The starting design is a nanobody of 112 residues, set against a Trm112p-like protein from Pentapetalae.

Target sequence: MRLITHNMLSCNIKGVTNGFPLKIEAEKVIEKEVDFNPEFLRHMFAKIEWKALVEAARSLGYAELPEDSSDATAIESSVDDESLLKKLHHALLELHLEEGALVCPETGRKFPVNKGIPNMLLHEDEV

Starting nanobody: EVQLVESGGGLVQAGGSLRLSCVASGIKLRPLLMAWYRQPPGNERDWVATIINGFTFTADSVKGRFTVSRDNAKNTLYLQMNSLEPEDTATYYCWDDQFDIWGQGTLVTVSS

Predicted starting complex, target first:
């Protein structure tokens, strides 16, 4: 599972109001090279929850993202800040949770991740 | 076994529309990352559109003209292409993150 996907996932159990971000329990993390696309990354930056990405990246062993969203706004405004855009690229696209779990922050419900695939299936009475 | 098959390409006049389909076989589509790319003749493969868990993103060059969607019940990713221009001429590929696989591509030719 890439962190771009994690940033778009929430716990959707009936009655949950604060199911984002999902907590990560990492057992196996891998890296896969992805071609750098600055146009795509600028579009993604407008949609991502920055603090959730920083925390998730740290859970996968990547601590080079700026903690403050004000430092991150430089990604939107400057070609000169391609180094930050490359860090965003690495965190969003190149880190993979291969084995582990995603955990609802409100209920503690665990969703397994196996072979990079999160199982977000809910029973009929949970929705 | 696990395959993506694109269809719906062809010859169309400028200002026309096409809908591309990408059918997945051997897998069940989930709220994961899928994308459309295109390769213009003699050029590198360019990003077109992405869908993640129902959220959609499109390249600036096709914004407002192209729409990506997914029908999980049919294991199908779509690209609706409107107001086509000669610059949209390319082989269009779908890609799935779950298996890191590409389709074979479908050719779109837009005549002036």
């Amino acid at each position: 599972m890439r962190l771009i996907t994690h940033n778009m996932l929430s716990c959707n159990i009936k009655g949950v109001t604060n199911g984002f971000p999902l907590k990560i329990e990492a057992e196996k993390v891998i890296e896969k090279e992805v071609d750098f696309n600055p146009e795509f990354l600028r579009h993604m930056f407008a949609k991502i929850e920055w603090k959730a990405l920083v925390e998730a990246a740290r859970s996968l062993g990547y601590a080079e993202l700026p903690e403050d969203s004000s430092d991150a706004t430089a990604i939107e405004s400057s070609v000169d800040d391609e180094s930050l855009l490359k860090k965003l690229h690495h965190a969003l696209l190149e880190l993979h949770l291969e084995e582990g779990a995603l955990v609802c922050p409100e209920t503690g419900r665990k969703f397994p991740v196996n072979k990079g695939i999160p199982n977000m299936l809910l029973h009929e009475d949970e929705v | 076994e696990v395959q993506l098959v694109e269809s719906g390409g062809g010859l169309v006049q400028a200002g026309g529309s096409l809908r591309l389909s990408c059918v997945a076989s051997g897998i069940k589509l989930r709220p994961l990352l899928m994308a459309w790319y295109r390769q213009p003749p003699g050029n590198e493969r360019d990003w077109v559109a992405t869908i993640i868990n129902g959220f959609t993103f499109t390249a600036d060059s096709v914004k407002g003209r192209f729409t990506v969607s997914r029908d999980n019940a049919k294991n199908t990713l779509y690209l609706q292409m409107n107001s086509l221009e000669p610059e949209d001429t390319a082989t269009y590929y779908c890609w799935d993150d779950q298996f890191d696989i590409w389709g074979q591509g479908t050719l779109v030719t837009v005549s002036s």

Numbering runs sequentially along each chain, without an antibody scheme. All structures and outcomes here are computed, and none has been tested in the laboratory.

The binder's CDR2 lies against the target's helices, with Ile52 on Ile4, Thr5 and Met8, Phe55 on Met8, and Phe57 on Met44 and Lys47. Framework Trp47 rests on target Glu39 and Phe40. From CDR1, Leu32 touches target Pro118, while in CDR3 Asp97 forms a salt bridge with target Arg2. Each trial alters the best design so far, called the parent.

Q: What does valine in place of Phe57 do in CDR2?

A: Predicted binding is about unchanged. The ring lies on target Met44 and Lys47, whereas valine meets Phe40, His43 and Met44. One hydrophobic contact seems to substitute for another, and the parent stays.

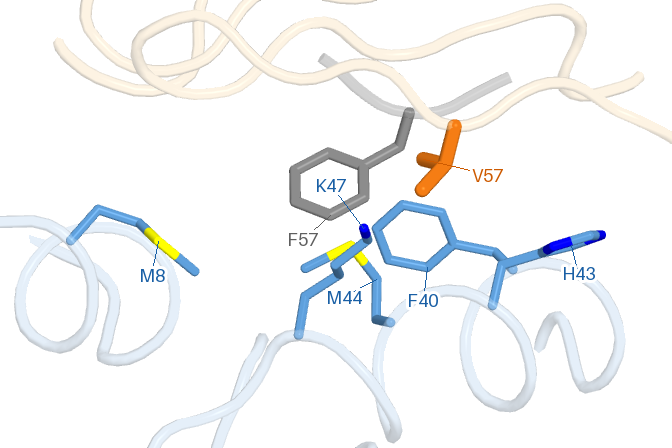
Valine in place of Phe57 near target Phe40, His43, Met44 and Lys47, with the old side chain gray, the new one orange and target residues blue. Here and below, any dashes link polar atoms that lie close in one sampled model; the description keeps to bonds found in a majority of the models.

Q: And lysine in place of Arg30, in CDR1?

A: Predicted affinity holds level, so arginine remains. It only grazes target Ile117, and lysine finds no lasting partner, which suggests little is at stake here.

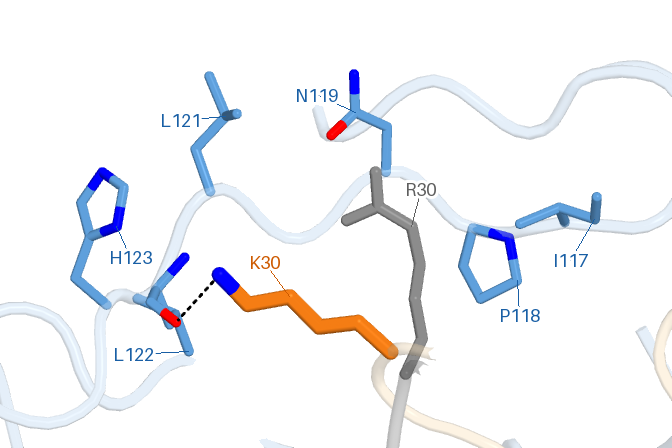
Lysine in place of Arg30, with target Ile117, Pro118 and Asn119.

Q: How does tyrosine in place of Pro31 fare?

A: It is predicted to weaken binding and is dropped. Proline hardly reaches target Thr5. Tyrosine gains Leu9 and Met120, but the binder's Leu32 leaves Pro118. Proline's rigidity may help shape CDR1.

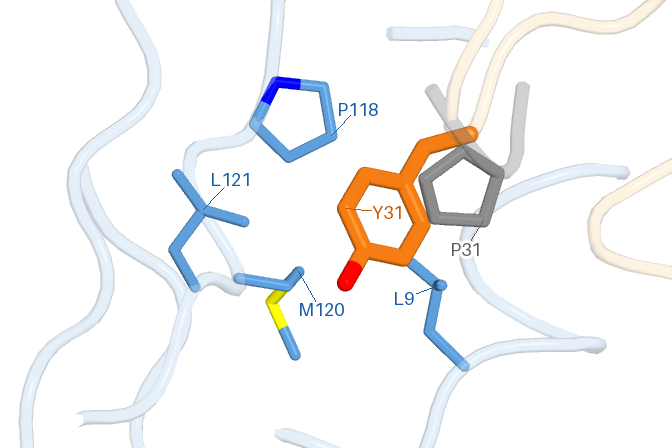
Tyrosine in place of Pro31, with target Leu9, Pro118 and Met120.

Q: What about aspartate in place of Phe55, together with leucine in place of Ala59?

A: The pair leaves predicted binding much the same and is not kept. Aspartate largely gives up the ring's contact with target Met8, while leucine presses on Glu39, which alanine only brushes. A loss and a gain could be cancelling, but neither change is tried alone.

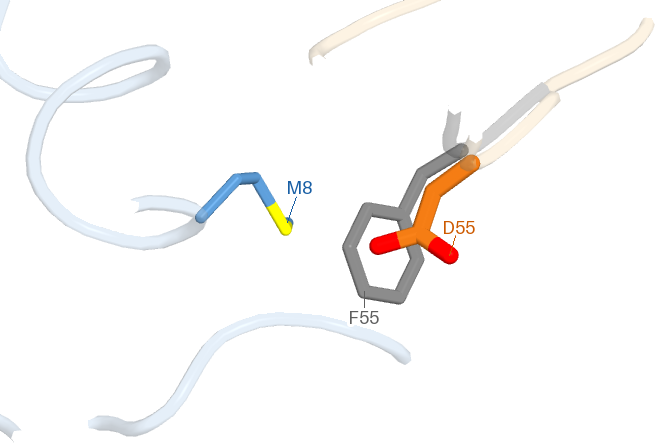
Aspartate in place of Phe55, with target Met8.

Q: What follows from tyrosine in place of Asp97, in CDR3?

A: The design roughly ties with the parent in the prediction and is set aside. The salt bridge to target Arg2 gives way to a backbone hydrogen bond and packing against Phe40 and Leu93. The binder shifts and its Asp100 pairs with Arg2, perhaps compensating.

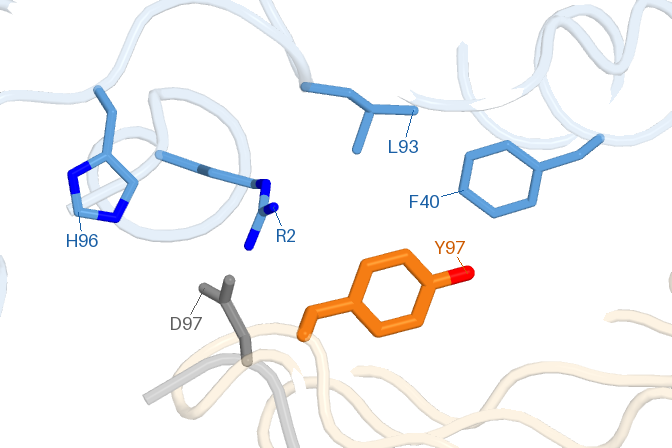
Tyrosine in place of Asp97, with target Arg2, Phe40 and Leu93.

Q: What does arginine in place of Ile52 bring?

A: Predicted affinity scarcely moves, and isoleucine stays. Arginine leaves target Ile4 and Thr5, keeps Met8, reaches Met44 and hydrogen-bonds to the Lys47 backbone. The binder repositions, apparently finding a comparable fit.

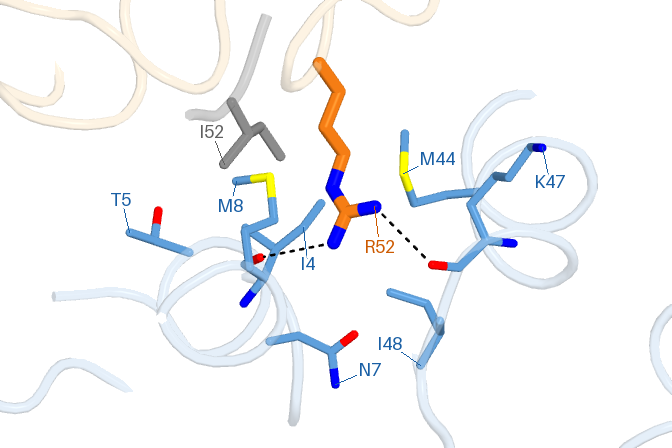
Arginine in place of Ile52, with target Ile4, Thr5, Met8, Met44 and Lys47.

Q: How does serine in place of Thr58 compare?

A: Predicted binding is essentially unchanged, and the parent stands. Threonine makes a backbone hydrogen bond with target His43, while serine merely skims that residue, so the bond appears dispensable.

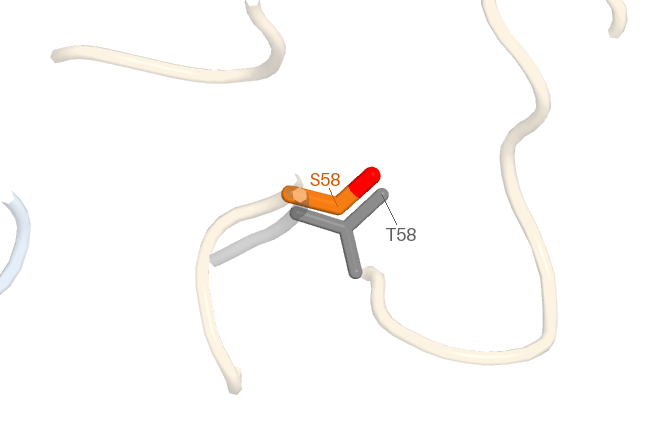
Serine in place of Thr58, with no target residue near enough to draw.

Q: What happens with serine in place of Gln98?

A: Predicted binding is much stronger, and this becomes the parent. Both side chains touch target Ile117. Elsewhere, binder Leu29 gains target Asn119 and binder Leu32 loses Pro118. A smaller residue may let CDR3 sit more comfortably, though the contacts do not explain so large a gain.

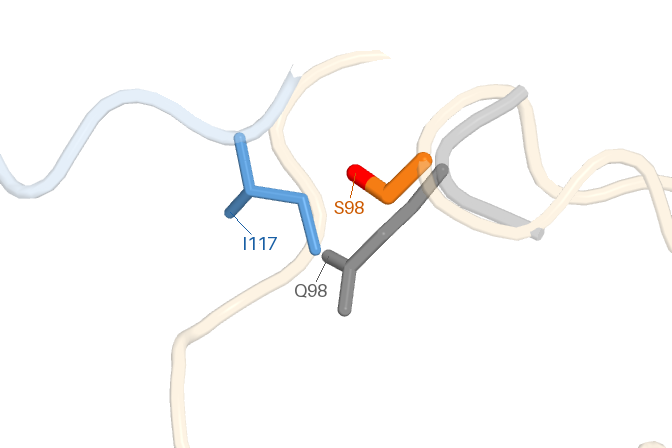
Serine in place of Gln98, with target Ile117.

Q: With Ser98 carried forward, what does tryptophan in place of Phe55 do?

A: It comes out far behind in the prediction and is discarded. The larger ring has little hold on target Met8, and binder Asn53 loses its hydrogen bond to that residue. Aspartate also let go of Met8 in a pair that broke even, so bulk is the likelier problem.

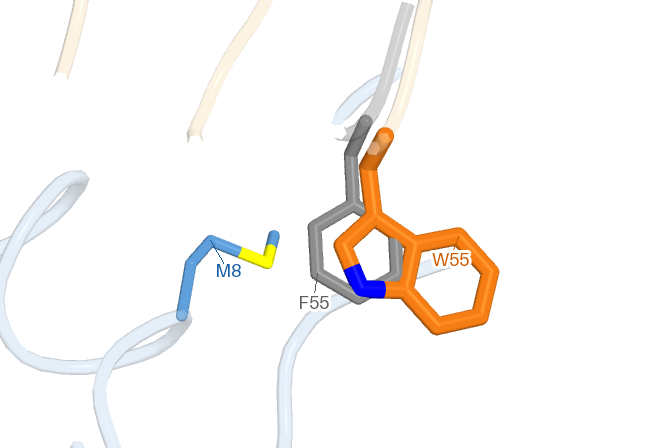
Tryptophan in place of Phe55, with target Met8.

Q: And methionine in place of Phe57?

A: Predicted affinity is lower, so phenylalanine stays. Methionine keeps target Met44 and Lys47 but trades Met8 for Phe40 and His43, and the binder shifts. Valine makes similar contacts without a penalty, so methionine's flexibility may be the cost.

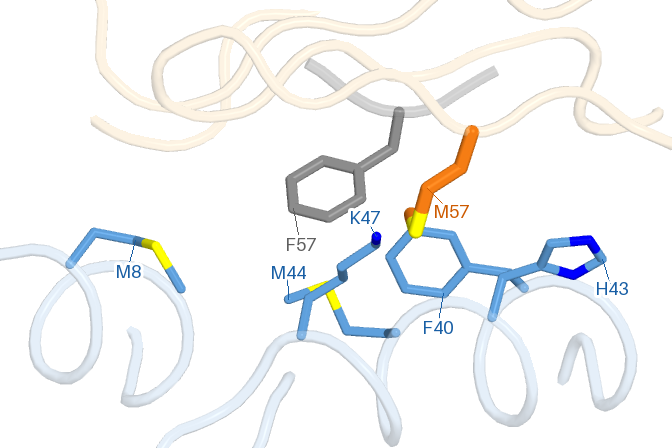
Methionine in place of Phe57, with target Met8, Phe40, His43, Met44 and Lys47.

Q: What comes of glutamate in place of Asp97?

A: Predicted binding is sharply reduced, and the change is dropped. Glutamate retains the salt bridge to target Arg2 and adds hydrogen bonds to its backbone and to Thr5. However, binder Leu29 loses Asn119 and Leu121, and binder Phe57 loses Met8. The longer acid may unsettle the wider fit, although bulk alone cannot be the reason, since tyrosine was tolerated in the earlier parent.

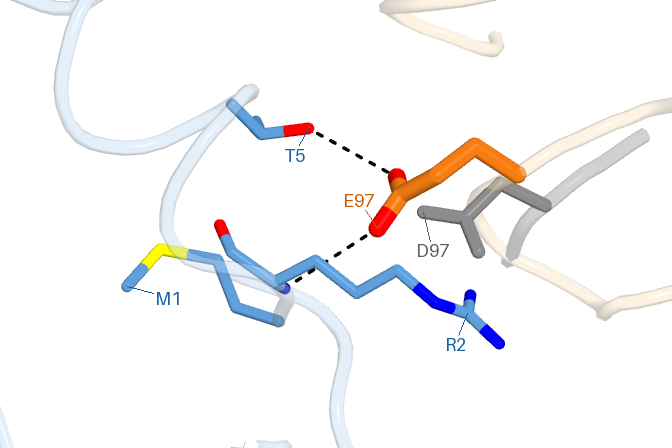
Glutamate in place of Asp97, with target Arg2 and Thr5.

Q: What is the effect of glycine in place of Asn53?

A: It is predicted to weaken binding greatly, and asparagine is retained. The hydrogen bond to the target's Met8 backbone disappears, and glycine makes no stable contact. Earlier trials lost that bond harmlessly, so a looser CDR2 may contribute too.

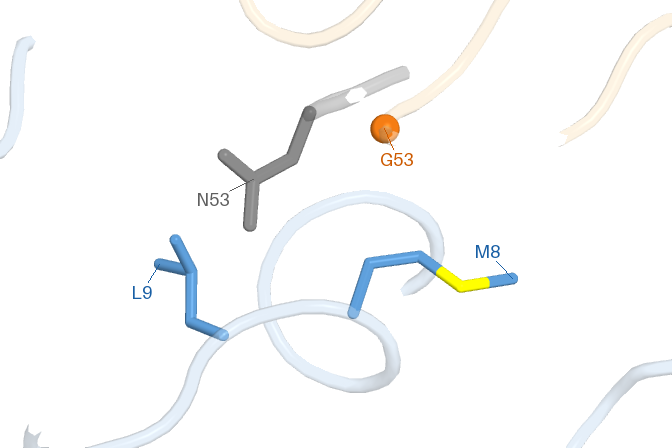
Glycine in place of Asn53, with target Met8 and Leu9.

Q: What about tyrosine in place of Leu29, along with histidine in place of Phe57?

A: The pair falls far behind in the prediction and is not kept. In the parent, Leu29 lies on target Ile117, Asn119 and Leu121, and Phe57 on Met8, Met44 and Lys47. The variant has no reliable placement, so its contacts cannot be read and neither change can be singled out.

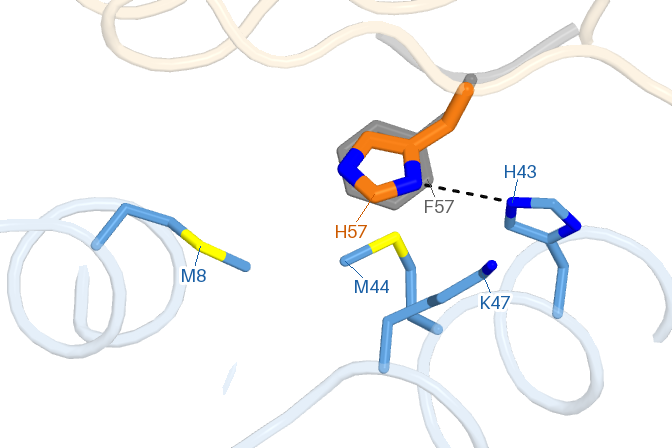
Histidine in place of Phe57, with target Met8, His43, Met44 and Lys47.

Q: How does valine in place of Leu29 fare?

A: Predicted affinity is higher, making this the new parent. Valine keeps target Ile117 and gives up Asn119 and Leu121. A compact hydrophobic group may suit this loop better, even with less contact.

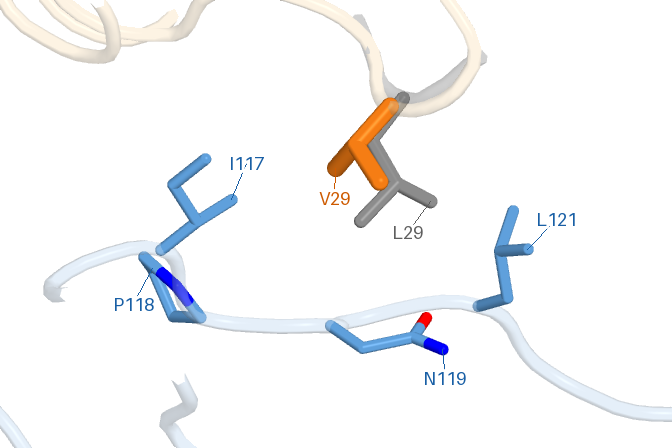
Valine in place of Leu29, with target Ile117, Asn119 and Leu121.

Q: With Val29 and Ser98 present, what does valine in place of Phe57 do?

A: Predicted binding is again about unchanged, and phenylalanine stays. Valine holds target Met44 and Lys47 and exchanges Met8 for Phe40 and His43. The site does not seem to require a ring.

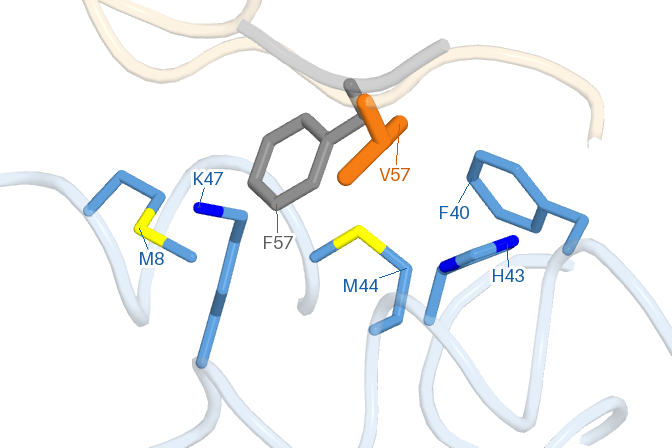
Valine in place of Phe57, with target Met8, Phe40, His43, Met44 and Lys47.

Q: What results from tyrosine in place of Leu33, with tyrosine in place of Phe99?

A: Predicted binding is improved, and both are kept. Leu33 only brushes target Arg2, Ile4 and Thr5, whereas Tyr33 settles against Ile4. Position 99 touches target Ile117 with either ring. Filling space beside Ile4 is a plausible reason, but the credit belongs to the pair.

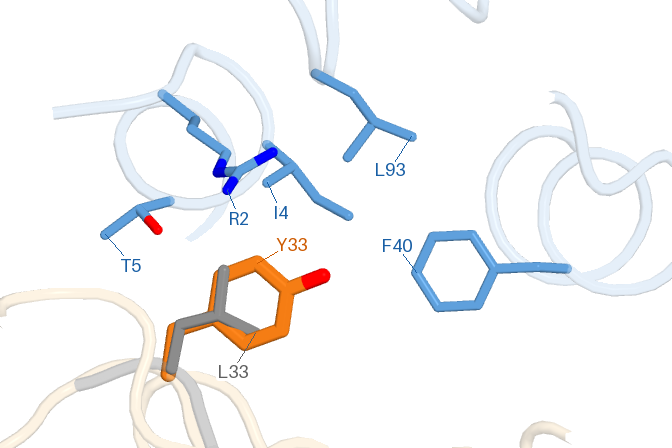
Tyrosine in place of Leu33, with target Arg2, Ile4 and Thr5.

The best design overall carries Val29, Tyr33, Ser98 and Tyr99. It comes out far ahead of the start in the prediction, with a confidently modelled interface.

Final sequence: EVQLVESGGGLVQAGGSLRLSCVASGIKVRPLYMAWYRQPPGNERDWVATIINGFTFTADSVKGRFTVSRDNAKNTLYLQMNSLEPEDTATYYCWDDSYDIWGQGTLVTVSS

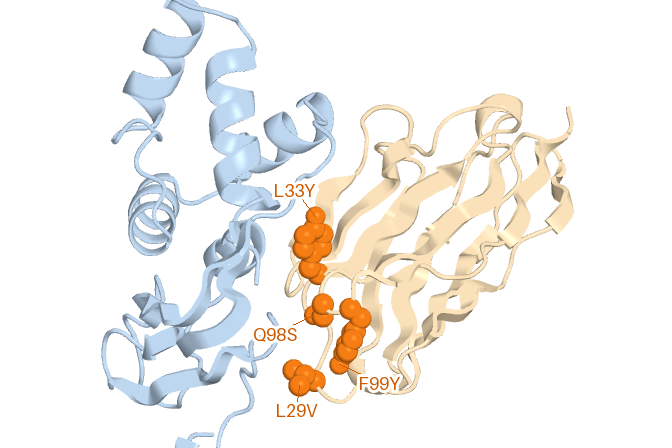
The whole final complex, with the target pale blue, the binder pale orange and the changed side chains as orange spheres.

The predictions favor hydrophobic cover for the target's helices: binder Ile52, Phe55 and Phe57 around Met8, with Phe57 extending to Met44 and Lys47, and Trp47 and Thr50 on Phe40. Polar support comes from binder Asn53 at the Met8 backbone, Asp60 at His43, and the short acid Asp97 at Arg2. Beside target Ile117, they favor small side chains, valine at 29 and serine at 98. Tyrosine at 33, on target Ile4, is supported only together with tyrosine at 99.

They disfavor tyrosine at 31, glycine at 53, tryptophan at 55, methionine at 57, glutamate at 97, and Tyr29 combined with His57. On this target, added contacts alone are a poor guide to predicted binding.